Student: The target is a UPF0033 domain-containing protein, or one domain of it: MSQEQQMDETADRQLDITAETCPMTFVRTRLALDRMQPGEVLQVLMKGEEPRRNVPRTATEQGHTVLEMVELPEGLTRLRLRKGPA

The starting nanobody is: QVQLVESGGGLVQAGGSLRLSCAASGSISSIQLTGWYRQAPGKQRELVAAIGFADSTTYADSVKGRFTISRGNAKNTVYLQMNSLSVEDTAVYYCAAALRFELEAIRRAEFYDYWGQGTQVTVSS

Where do they meet?

Tutor: At a strand region of the target that includes V66, L67, E68 and M69, and a neighbouring helical surface bearing R52, P56, R57 and T60. In the binder's CDR3, F101 and L103 make backbone hydrogen bonds with target M69 and L67 respectively. F101 also rests against V66 and L67, L103 against L67, R100 against V70, and E102 against E68. From CDR2, F53 lies on target P56 and V66.

Numbering is sequential along each chain, with no antibody scheme. All the structures and outcomes here are computed predictions, untested by experiment.

Student: What does the first trial, E102L, do?

Tutor: It gives a better predicted binder and becomes the running best. The binder's glutamate sits close to target E68, putting negative charges side by side. Leucine still lies against E68 but is neutral, so the gain probably comes from relieving that repulsion.

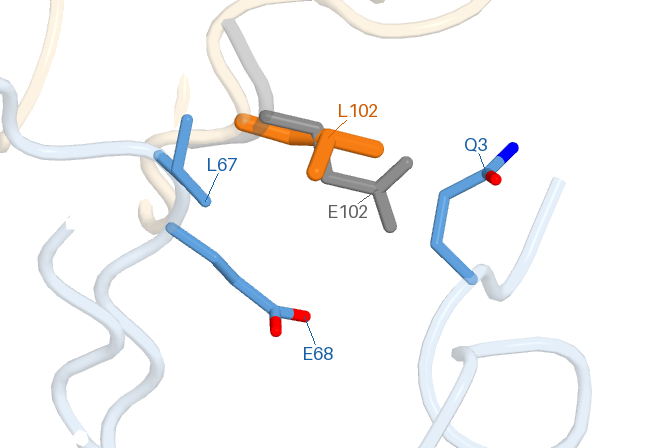
E102L beside target L67 and E68, with the old side chain gray, the new one orange and the target's residues blue. These views use one predicted model apiece and draw its polar contacts as dashes; a bond that most other predictions lack is treated as absent in the text.

Student: What about adding Q32L+F53L?

Tutor: The pair comes out ahead in the prediction and is carried forward. In CDR1, Q32 only grazes target R52, M69 and E71, whereas L32 settles against M69, a good chemical partner for leucine. At binder position 53, leucine keeps the contacts that phenylalanine has with V66 and M69 in the E102L design, but loses P56. The pose also shifts, and neither edit can be credited alone.

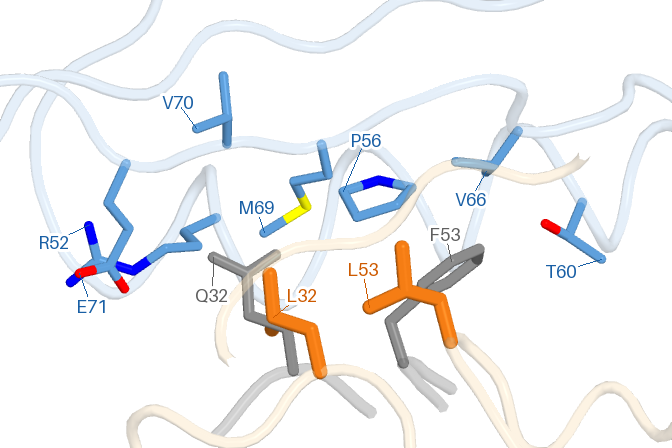
Q32L+F53L with target R52, P56, V66, M69 and E71.

Student: And A54I, in CDR2?

Tutor: Predicted binding is essentially unchanged, so the running best keeps A54. Alanine rests on T60 of the target helix. Isoleucine reaches P56 as well, but the binder's neighbouring L53 loses its contact with target V66. The gain and loss may cancel.

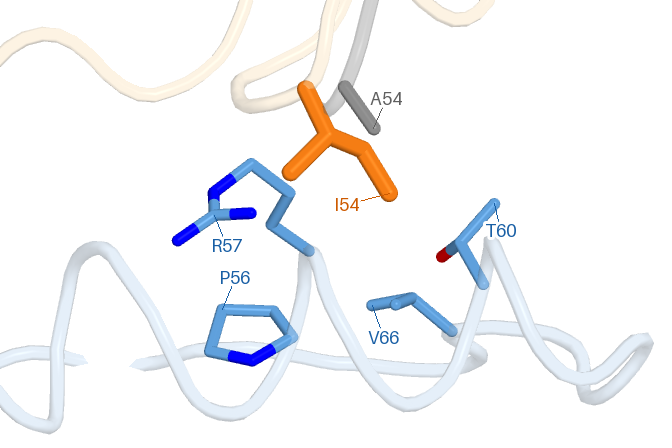
A54I with target P56, R57, T60 and V66.

Student: How does L53M+L102N fare?

Tutor: It is predicted to bind better and becomes the running best. The flexible methionine reaches target P56 while keeping V66 and M69. Meanwhile, binder position 102 goes from lying against target E68 to just brushing L67 and E68, and stays uncharged. Fuller coverage of the nonpolar patch is a plausible reason, though this trial doesn't separate the edits.

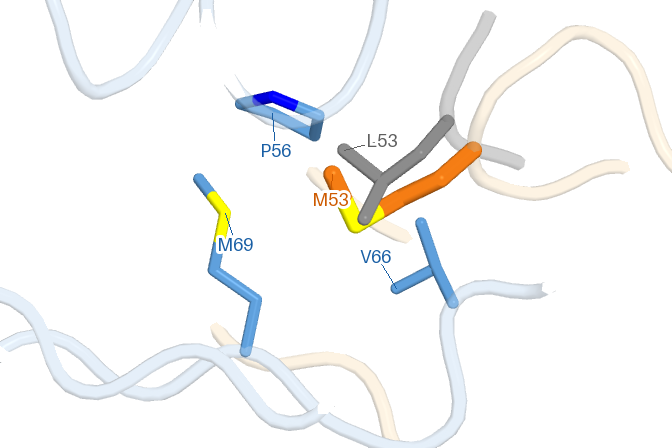
L53M with target P56, V66 and M69.

Student: What happens with M53F, which restores the starting residue?

Tutor: That is a poorer predicted binder, and M53 stays. Both side chains contact target P56, V66 and M69, so the contacts alone don't explain it. Perhaps the bulky, rigid ring fits this patch less comfortably.

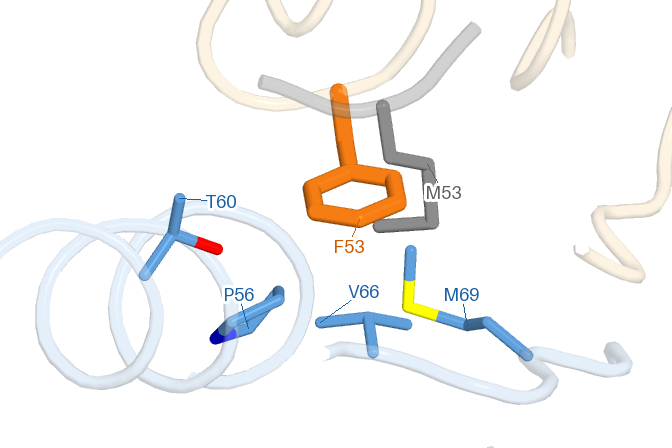
M53F with target P56, T60, V66 and M69.

Student: Back in CDR3, what does F101G do?

Tutor: Predicted binding is greatly reduced, and the edit is dropped. F101 lays its ring against target V66 and L67 while its backbone bonds to M69. With glycine, the prediction finds no reliable placement for the binder. Glycine removes the whole nonpolar side chain and makes the backbone more flexible, either of which could undermine the pairing with the target strand.

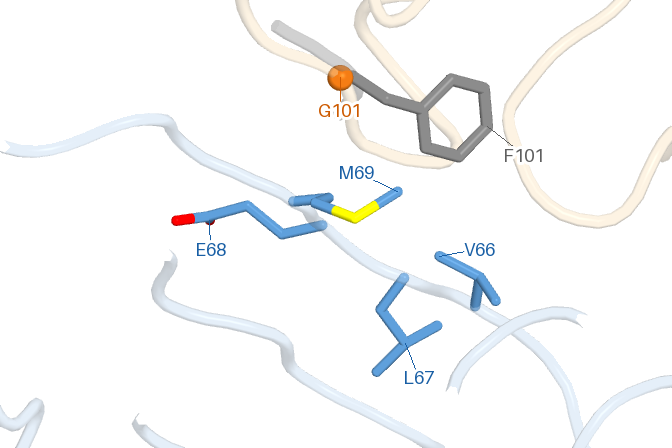
F101G with target V66, L67, E68 and M69.

Student: And R100F, next door?

Tutor: It comes out far behind in the prediction, so R100 remains. Arginine only skims target M69 and V70, yet with phenylalanine the binder's position becomes uncertain. Such light contacts don't account for so large a loss. Arginine may support the loop's shape or suit a partly exposed position, but that is conjecture.

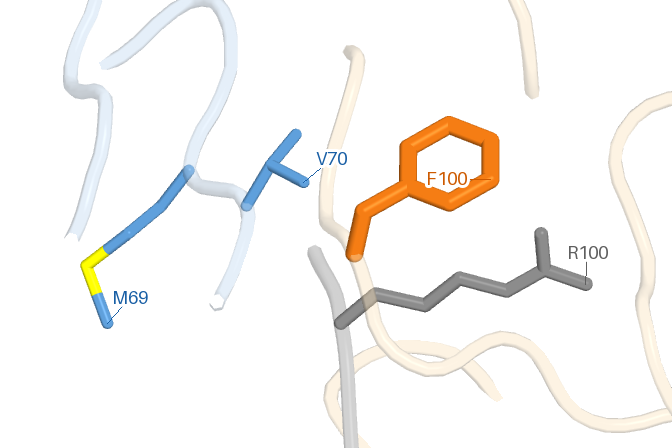
R100F with target M69 and V70.

Student: What does M53V give?

Tutor: Predicted binding is improved, and V53 joins the running best. Valine meets the same target residues as methionine: P56, V66 and M69. The contacts therefore don't reveal the reason. One possibility is that a compact, branched side chain covers the patch while giving up less freedom of movement. In direct comparisons here, the predictions put valine above methionine, and methionine above phenylalanine.

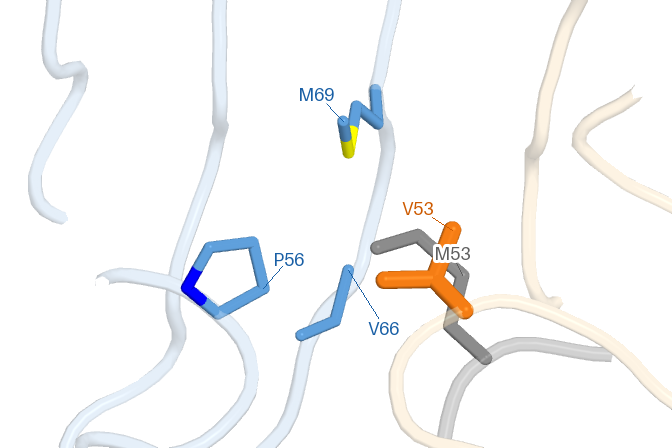
M53V with target P56, V66 and M69.

Student: How about F101M+N102T?

Tutor: This variant is predicted to bind far worse, and neither edit is kept. M101 retains the backbone hydrogen bond to target M69 but loses the ring's contacts, which in the running best span V66, L67 and E68. T102 forms a hydrogen bond to E68, which asparagine only brushes, and binder R100 comes to rest on target V70. Those additions apparently cannot offset the lost packing, although the pair alone can't show which edit is responsible.

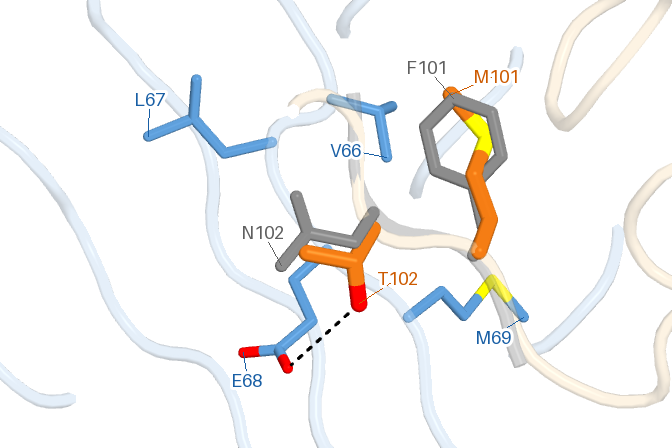
F101M+N102T with target V66, L67, E68 and M69.

Student: What does A54I do now that its neighbour is V53?

Tutor: This time it comes out behind in the prediction, so alanine stays. Isoleucine trades alanine's contact with target T60 for P56 and R57, and binder V53 loses P56. The neighbours seem to compete for the same part of the helix. An edit that is neutral in one design can carry a cost in another.

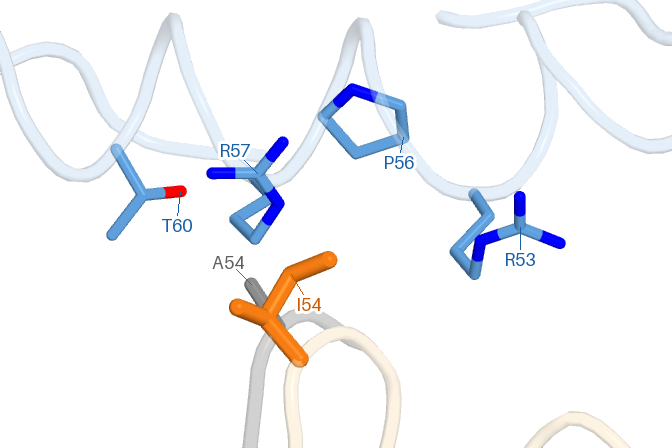
A54I with target P56, R57 and T60.

Student: And N102I?

Tutor: The prediction puts it about level with the running best, which keeps N102. Either side chain makes only glancing contact with target L67 and E68. Binder R100 gains a contact with target V70, to no evident benefit. That polar and nonpolar residues do equally well fits the idea that the earlier gain here comes from removing the negative charge.

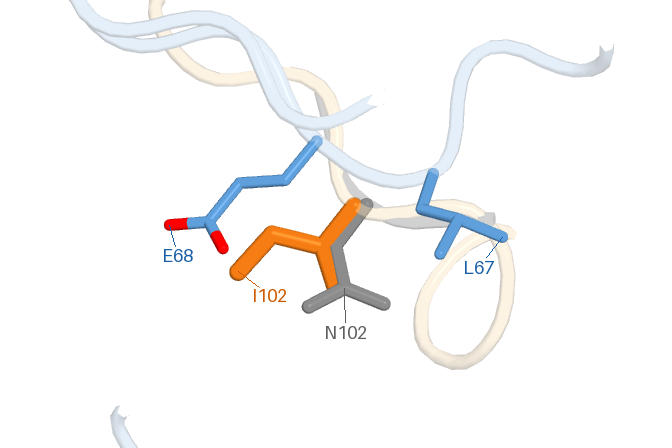
N102I with target L67 and E68.

Student: What about F101M by itself?

Tutor: It is a far poorer predicted binder, so F101 is retained. Again the backbone bond to target M69 survives while the contacts with V66, L67 and E68 disappear. This edit is thus enough for a large loss without N102T. Being hydrophobic seems insufficient here, and the broad, flat ring probably supplies a fit that methionine cannot.

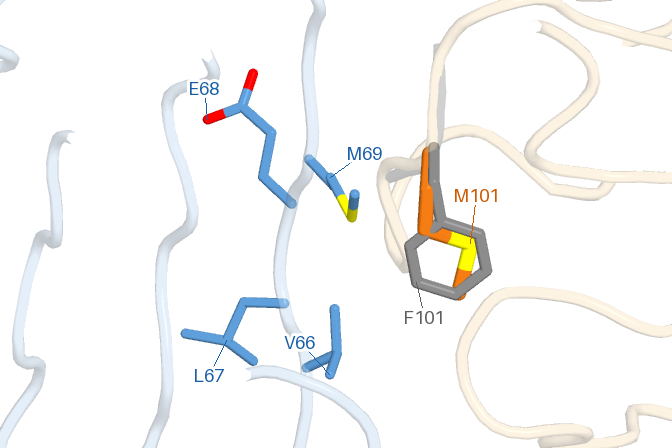
F101M with target V66, L67, E68 and M69.

Student: How does A54V compare?

Tutor: It is predicted to bind about as well, and the running best is unchanged. Valine keeps target T60 and adds P56 and R57, but binder V53 again loses P56. Each enlargement of position 54 costs its neighbour a contact, which may be why touching more of the helix brings no net gain.

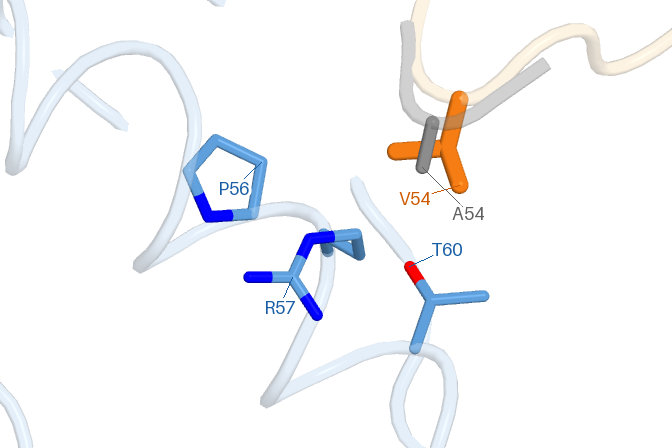
A54V with target P56, R57 and T60.

Student: What is the result of R100W?

Tutor: Predicted binding is sharply reduced, and arginine stays. In the running best, R100 just grazes target M69. Tryptophan lightly touches E68, M69 and V70, and binder N102 gains a hydrogen bond to E68. Nothing in those contacts explains the drop. Since both aromatic replacements fare badly, arginine's charge or flexibility may matter, perhaps because the nearby target strand carries acidic residues.

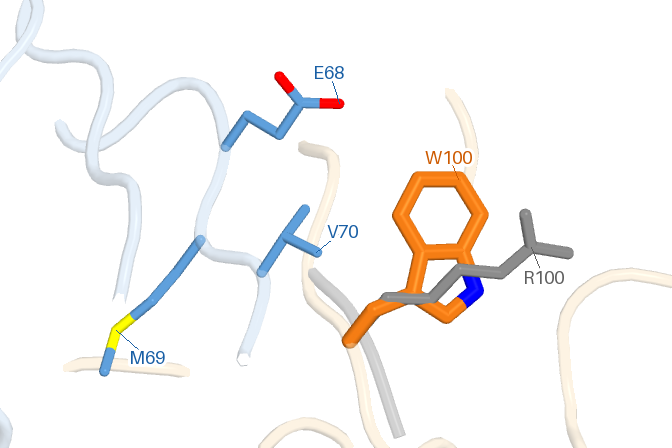
R100W with target E68, M69 and V70.

Student: And S29G+L103G?

Tutor: The pair comes out far behind in the prediction and is not carried forward. In CDR1, S29 has a hydrogen bond to target R52 involving the backbone, which fades to a slight touch with glycine. G103 keeps the backbone pairing with target L67 but loses leucine's side-chain contact with it. Either loss could matter, as could looser loops, and their shares can't be separated.

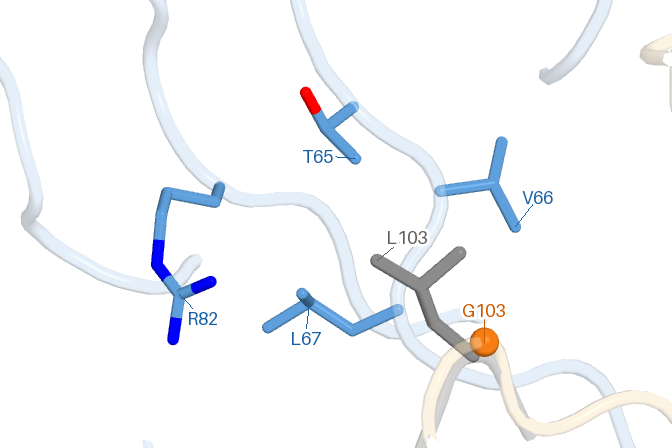
L103G with target T65, V66, L67 and R82.

Student: What does S30Q do?

Tutor: It leaves predicted binding about the same, so S30 stays. Serine and glutamine both make only marginal contact with target R52. This CDR1 position appears to lie at the rim, where a longer polar side chain adds little.

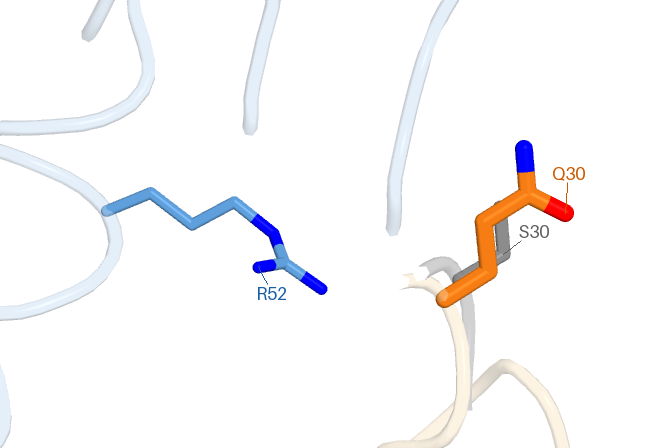
S30Q with target R52.

Student: Which design is best overall?

Tutor: The one carrying Q32L+F53V+E102N relative to the start. It is predicted to bind far better than the starting nanobody, and its interface is modelled with confidence. Its sequence is: QVQLVESGGGLVQAGGSLRLSCAASGSISSILLTGWYRQAPGKQRELVAAIGVADSTTYADSVKGRFTISRGNAKNTVYLQMNSLSVEDTAVYYCAAALRFNLEAIRRAEFYDYWGQGTQVTVSS

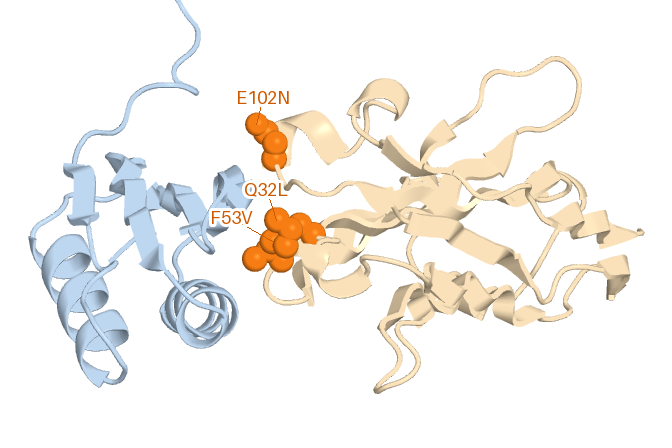
The whole final complex, with the target pale blue, the binder pale orange and the side chains that differ from the start as orange spheres.

Student: So what does this target want from a binder?

Tutor: The predictions favor a CDR3 that pairs with the target strand, through backbone bonds from F101 to M69 and from L103 to L67, and covers it with nonpolar side chains. The ring of F101 has the clearest support. They also favor keeping R100, despite its light contacts, and an uncharged residue at binder position 102, beside target E68.

In CDR2, they prefer a compact hydrophobic V53 on target P56, V66 and M69, with a small A54 sufficient against T60. Binder L32 on target M69, S29 at R52 and the L103 side chain on L67 complete the interface, though the evidence for each comes from paired edits.

The things to avoid, on these predictions, are a negative charge at binder position 102, glycine or methionine at 101, aromatic rings at 100, glycines at 29 and 103 together, and extra bulk such as phenylalanine at 53 or isoleucine at 54 beside V53.